# Reshaping a nanobody against a Chitinophaga BACON domain-containing protein

The starting design was a 124-residue nanobody directed at a BACON domain-containing protein from Chitinophaga. All structures and outcomes described here were computed, not measured.

Target sequence: MKLLRNYSLLALLFSLVFIGCSKDDDPKPSSSSHKVYFKAIASTGSEISVAVYGYDSKTTTASSLTGTTWTSPEIDVPAGTNAALAVVSATGANASSTLKLQVYVDGEMKDEGTSSGQVLSASVSYEF

Starting nanobody: QVQLQESGGGLVQPGGSLRLSCAASGRTFSIYGMGWFRQAPGKGREFVASISADGDETDYTDSVKGRFTISRDNAKNTMYLQMNNLKPEDTATYYCARNLMYSVNREDAFYKHWGQGTQVTVSS

Predicted complex (target, then binder):
């Protein structure tokens, strides 16, 4: 089993690494922890299908998505993290279809990626 | 913001070699994968090669496999593309790009930051 590529329901190992991350308890952290989520909005008639989201090398894939909107779970990003990031794929109804993907850090929208057309793929990142 | 600057392009005869460099600004080079893309006149931009953040994994489009080698030096914030046995079909503007992700990836949607490009021309 590959921990870095996490293809299994051993999300508990991923969760334990997340829960057991004690770097934010270091007396001299370089930054504070943050709460992060992502939001995707596709134009009418489009369908969101897949999202990849997370921070640094630690990402989660949400597949079999449907509809024109998607919001990630809120994730706790530990102190010392370099970046939060996401990529979302969707199918547009036509050449004018759009997709927006936003990153929220501690309740505030920090950046937005966009895409247009029948093949939609948007990305977003934020460096702490 | 990260800035990416390509260098090393030029005019070369078929069968020749060039080495491209991509210098990256900023403090976070080593956490991102990197890629090379190219665009010939009248064509869309196409994937050439990618490398993971730690350099342990590489990927190449079929037409360059065995001829091109991607590498990186994280201490120097620099990525390279060694191009050997160059062919006229390799003529293009070459762009370096920084992946949002640690891993290799062929899809340009994963690359948010791009250089300005360096021209490679292969002709007699």

Residues are numbered sequentially along each chain, not by an antibody scheme. The nanobody met the target through two loops, CDR1 and CDR3. In CDR1, Thr28 and Tyr32 hydrogen-bonded to the target's Glu127, while Ile31 rested against its Asn82. In CDR3, Arg98 formed a salt bridge with the same glutamate, and Met101, Tyr102 and Phe110 lay against the target's Thr59, Ser57 and Val87, respectively.

Each round introduced mutations into the running best, initially this design, and was compared with it.

## Round 1: His28, Tyr98 and Tyr101

With histidine in place of Thr28 and tyrosine in place of both Arg98 and Met101, the modelled interface deteriorated sharply. No reliable pose emerged. Two partners of the target's Glu127 had changed at once, and losing the positive charge of Arg98 was a plausible cause.

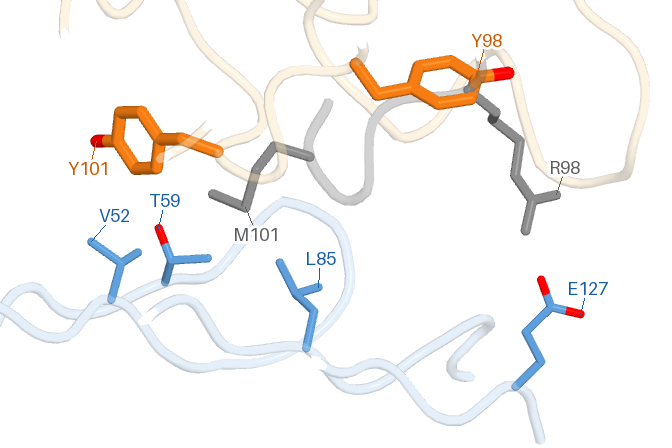
Tyrosines in place of Met101 and Arg98 near the target's Thr59, Leu85 and Glu127, with old side chains gray, new ones orange and target residues blue. In every panel, a dashed line is a polar contact in that particular model; the text counts only contacts that most of the models share.

## Round 2: Asp28 and Phe109

Aspartate in place of Thr28, with phenylalanine in place of Ala109 in CDR3, was predicted to be damaging. The pose became uncertain. Aspartate may have been repelled by the target's Glu127, or the ring may have been too large where alanine had grazed the target's Ser121 and Ser123.

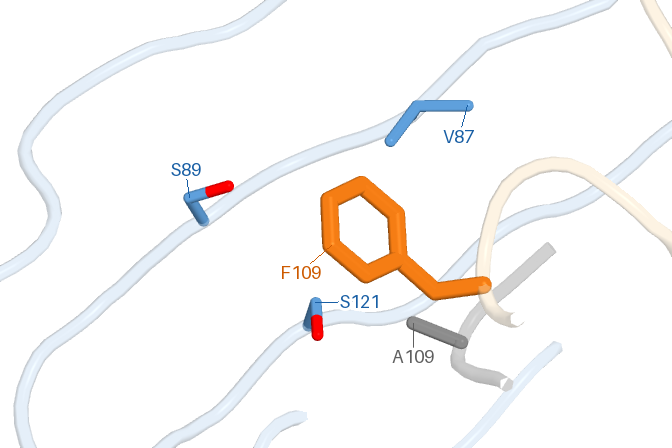
Phenylalanine in place of Ala109, with the target's Val87, Ser89 and Ser121.

## Round 3: Glu101 and Asn112

Predicted binding was weaker with glutamate in place of Met101 and asparagine in place of Lys112, both in CDR3. Methionine had packed against the target's Thr59, and lysine had brushed its Asp111, Val124 and Ser125. Making the loop more negative near an aspartate may have hurt, though no dependable pose was available to check.

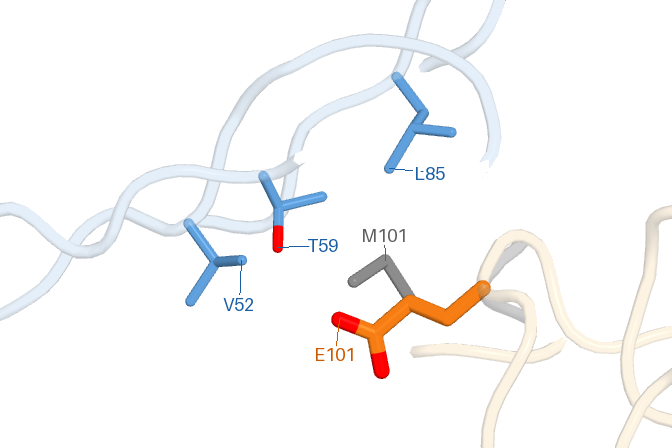
Glutamate in place of Met101, laid onto the earlier pose, with the target's Val52, Thr59 and Leu85.

## Round 4: Phe100 and His110

The modelled interface deteriorated with phenylalanine in place of Leu100 and histidine in place of Phe110. No clear pose formed. Leu100, in CDR3, had skimmed two target strands, around Leu85 and Val124, where a rigid ring might fit poorly. Histidine also offered a more polar partner to the target's hydrophobic Val87.

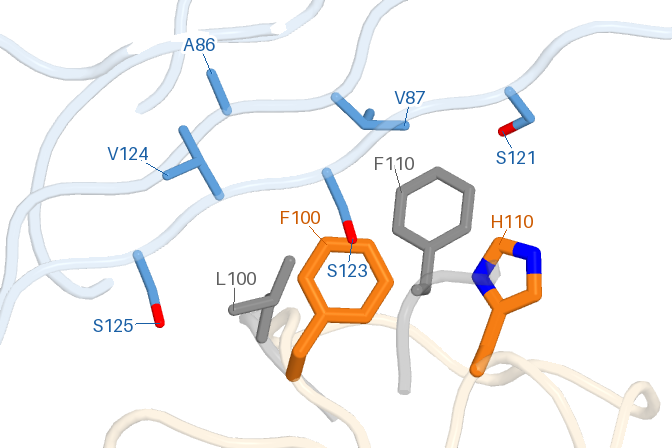
Phenylalanine in place of Leu100 and histidine in place of Phe110, with the target's Val87 and Ser123 to Ser125.

## Round 5: Val28, Ser57 and Asp109

Valine in place of Thr28, serine in place of Glu57 and aspartate in place of Ala109 were together predicted to be tolerated, with no clear gain. In a shifted pose, Val28 lay against the target's Asn82 and Asp109 against its Ser121. The nanobody's position 57, in CDR2, still made no lasting contact. Valine's side chain cannot hydrogen-bond, so threonine's bond to the target's Glu127 appeared dispensable. The starting design remained the running best.

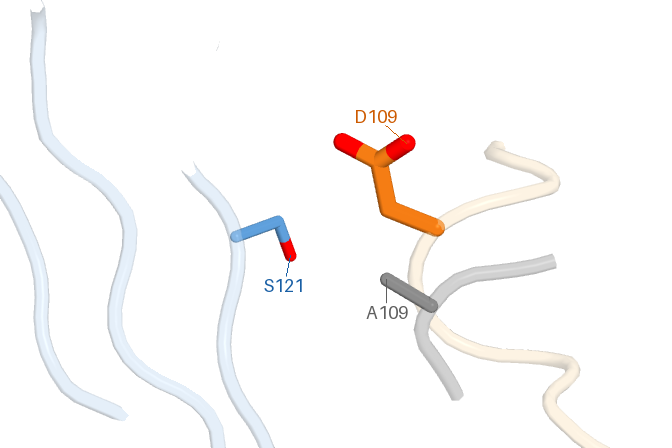
Aspartate in place of Ala109, with the target's Ser121.

## Round 6: Thr31, Glu98 and Tyr110

Threonine in place of Ile31, glutamate in place of Arg98 and tyrosine in place of Phe110 made predicted binding much weaker. The nanobody found no convincing pose. Contacts with the target's Asn82 and Val87 may have suffered, but the likeliest cause was an acid where arginine had paired with its Glu127.

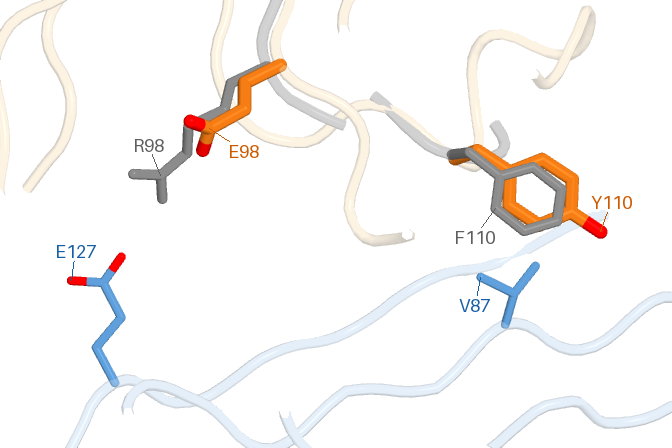
Tyrosine in place of Phe110 and glutamate in place of Arg98, with the target's Val87 and Glu127.

## Round 7: Asp57, Ser110 and Gly112

Aspartate in place of Glu57, serine in place of Phe110 and glycine in place of Lys112 were predicted to be severely damaging. The pose was unresolved. Since Glu57 had no stable contact, suspicion fell on losing the ring over the target's Val87 and the positive charge near its Asp111.

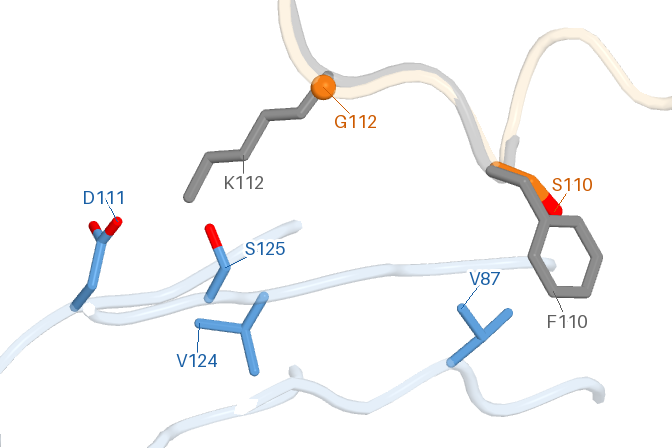
Glycine in place of Lys112 and serine in place of Phe110, laid onto the earlier pose, with the target's Val87, Asp111 and Ser125.

## Round 8: Asn31 and Val109

With asparagine in place of Ile31 and valine in place of Ala109, the modelled interface improved greatly, giving a new running best. The pose shifted, and Asn31 kept the contact with the target's Asn82. Where alanine had hardly reached, Val109 nestled against the target's Val87, Ser121 and Ala122 and made a backbone hydrogen bond to its Ser123. Valine's compact, branched shape probably suited this strand surface, although neither mutation was tested alone.

Thr28 lost its bond to the target's Glu127. Meanwhile, Tyr32 gained a hydrogen bond to the target's Asn82, and Arg27 and Lys112 bonded to the target backbone at Pro27 and Ser123, respectively.

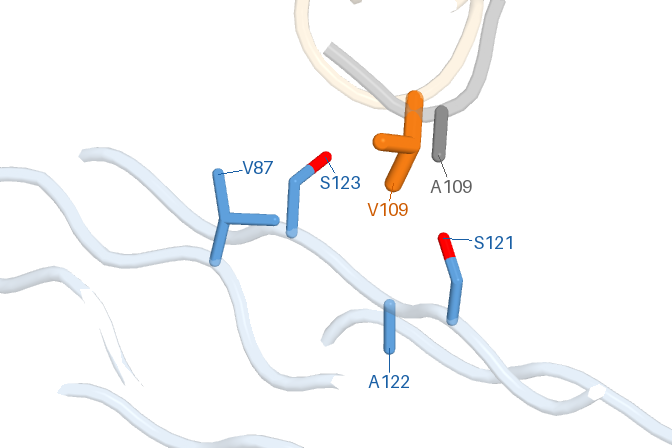
Valine in place of Ala109, with the target's Val87, Ser121, Ala122 and Ser123.

## Round 9: Phe32, Pro102 and Trp110

Phenylalanine in place of Tyr32, proline in place of Tyr102 and tryptophan in place of Phe110 were predicted to be advantageous, and all three were carried forward. Phe32 traded hydrogen bonds to the target's Asn82 and Glu127 for packing against its Ala83 and Glu127. Pro102 stayed against the target's Ser57, perhaps stiffening CDR3. The larger ring of Trp110 spread beyond the target's Val87 to Val52 and Leu85, plausibly burying more hydrophobic surface.

As the pose moved, Arg27 and Lys112 lost their new bonds to the target backbone. However, Lys112 formed a salt bridge with the target's Asp111, and Met101 reached its Ser57.

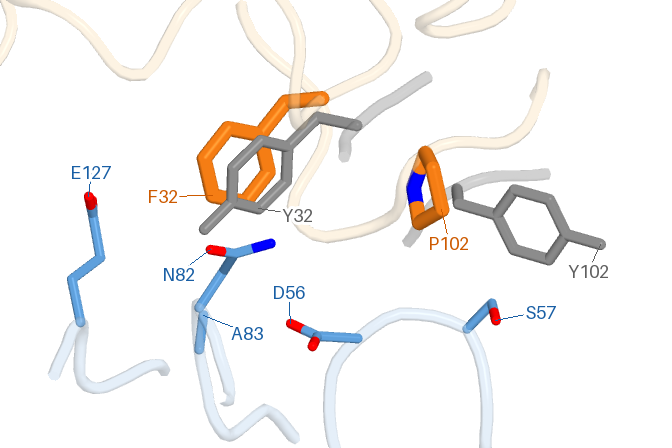
Phenylalanine in place of Tyr32 and proline in place of Tyr102, with the target's Ser57, Asn82, Ala83 and Glu127.

## Round 10: Leu27 and Phe100

Predicted binding was far weaker with leucine in place of Arg27 and phenylalanine in place of Leu100. No trustworthy pose remained. Arg27, in CDR1, had no persistent contact by then, whereas Leu100 lay against the target's Leu85, so a poorly fitting ring was the likelier explanation.

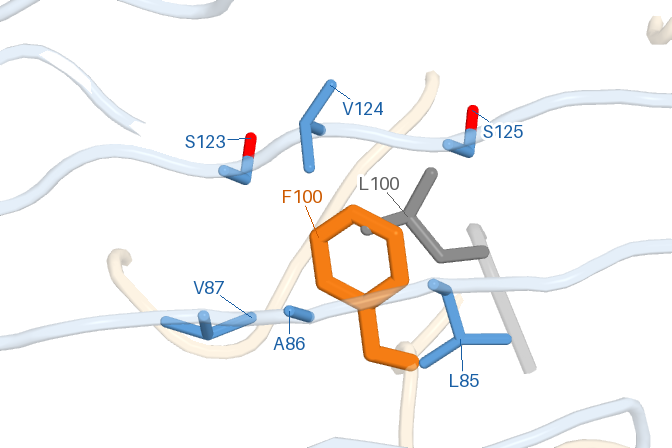
Phenylalanine in place of Leu100, with the target's Leu85 to Val87 and Ser123 to Ser125.

## Round 11: Gly101 and Glu108

Glycine in place of Met101 and glutamate in place of Asp108 improved the modelled interface markedly, and this variant became the running best. The mutated residues' own contacts did not explain the gain. Methionine had packed against the target's Ser57 and Leu85, glycine only grazed Leu85, and position 108 in CDR3 made no regular contact either way. Removing bulk may have let the loop settle, since the pose shifted and Lys112 gained a hydrogen bond to the target's Ser125.

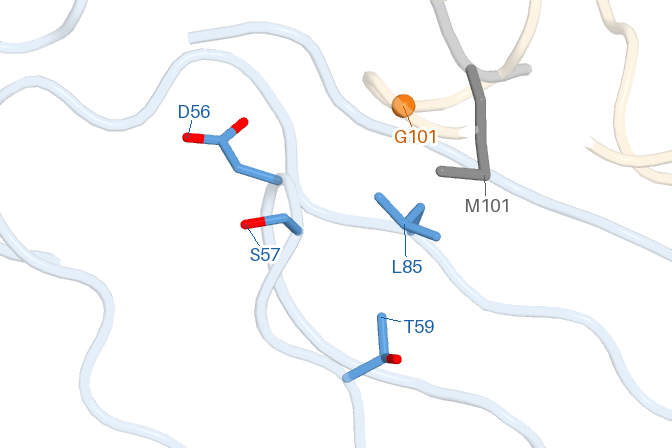
Glycine in place of Met101, with the target's Asp56, Ser57, Thr59 and Leu85.

## Round 12: Glu26 and Val100

Glutamate in place of Gly26, with valine in place of Leu100, was predicted to be damaging. Position 26, in CDR1, stayed out of steady contact. Val100 touched the target's Leu85 and Ser125 as leucine had, but its shorter reach may have caused the accompanying shift in pose. Thr28 regained its bond to the target's Glu127, while Lys112 lost both its hydrogen bonds to the target's Ser125.

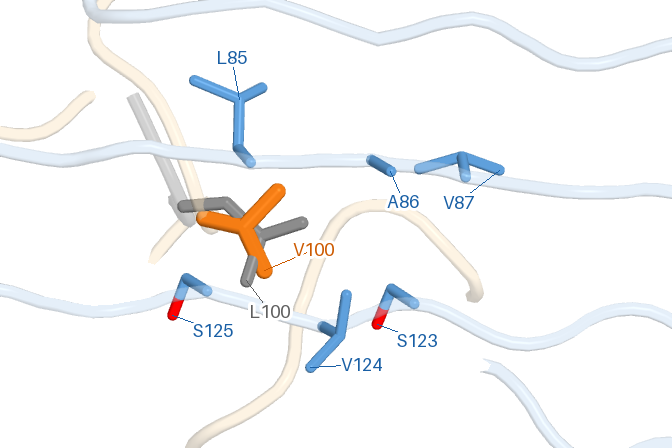
Valine in place of Leu100, with the target's Leu85 to Val87 and Ser123 to Ser125.

## Round 13: Ile26, Gln27 and Tyr100

The modelled interface deteriorated badly with isoleucine in place of Gly26, glutamine in place of Arg27 and tyrosine in place of Leu100. Neither new CDR1 residue held a contact, although arginine had brushed the target's Pro27. The nanobody adopted a different pose, with Tyr100 against the target's Ala83 and Leu85 instead of Leu85 and Ser125. This again suggested that a ring fitted poorly in leucine's spot.

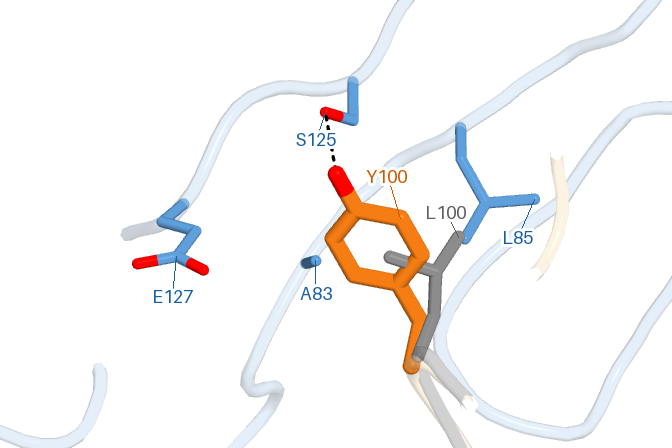
Tyrosine in place of Leu100, with the old binder laid onto the new pose beside the target's Ala83, Leu85, Ser125 and Glu127.

## Round 14: Tyr32 and Thr101

Tyrosine in place of Phe32 and threonine in place of Gly101 weakened predicted binding. Tyr32 kept the contact with the target's Ala83 and hydrogen-bonded to its Glu127, while Thr101 pressed more fully against its Leu85. Yet Lys112 lost both bonds to the target's Ser125, a cost that may have outweighed the local gains.

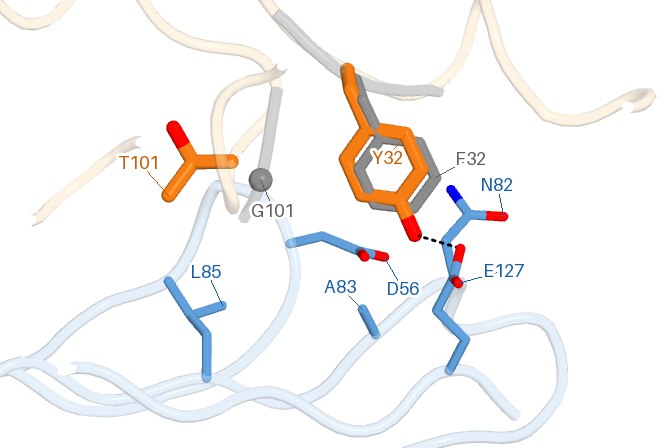
Tyrosine in place of Phe32 and threonine in place of Gly101, with the target's Ala83, Leu85 and Glu127.

## Round 15: Leu32 and Phe100

Leucine in place of Phe32, with phenylalanine in place of Leu100, was predicted to be highly damaging. As with every Phe100 variant, no reliable pose emerged. Losing the ring that lay against the target's Ala83 and Glu127 may also have contributed.

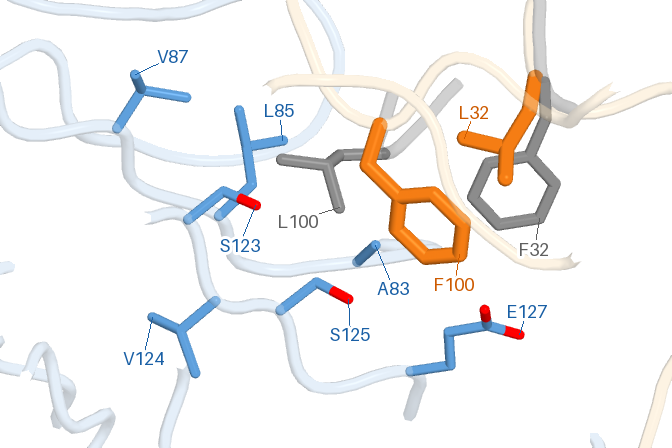
Phenylalanine in place of Leu100 and leucine in place of Phe32, laid onto the earlier pose, with the target's Ala83, Leu85, Ser125 and Glu127.

## The resulting design

The best design overall came from round 11 and carried Asn31, Phe32, Gly101, Pro102, Glu108, Val109 and Trp110. Its interface was modelled with confidence, and its predicted binding was far stronger than at the start.

Final nanobody: QVQLQESGGGLVQPGGSLRLSCAASGRTFSNFGMGWFRQAPGKGREFVASISADGDETDYTDSVKGRFTISRDNAKNTMYLQMNNLKPEDTATYYCARNLGPSVNREEVWYKHWGQGTQVTVSS

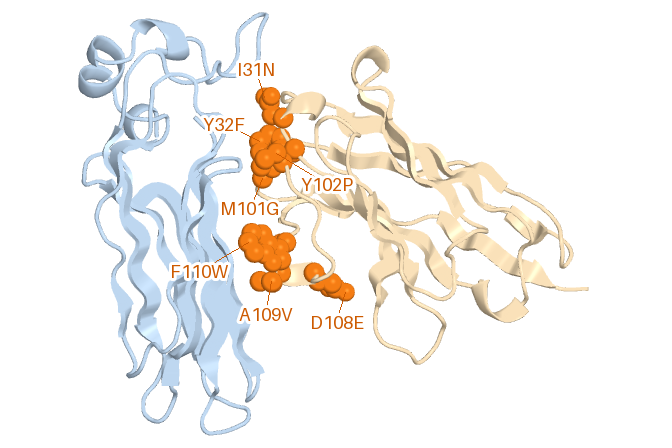
The final complex, with the target pale blue, the binder pale orange and side chains that differ from the start as orange spheres.

## What this target wants from a binder

The predictions favored hydrophobic packing across the target's strands: leucine at binder position 100 against Leu85 and Ser125, valine at 109 against Val87 and Ser121 to Ser123, and tryptophan at 110 over Val52 and Val87. They also favored two positive anchors, Arg98 for the target's Glu127 and Lys112 for its Asp111 and Ser125.

Around this core, the preferred design had Asn31 hydrogen-bonding to the target's Asn82, Phe32 against its Ala83 and Glu127, and a minimal Gly101 followed by Pro102 against its Asp56 and Ser57.

The predictions argued against replacing either positive anchor, putting a ring or the shorter valine at binder position 100, or placing a smaller, polar residue at 110. Because mutations always came in groups, each of these preferences remains an inference.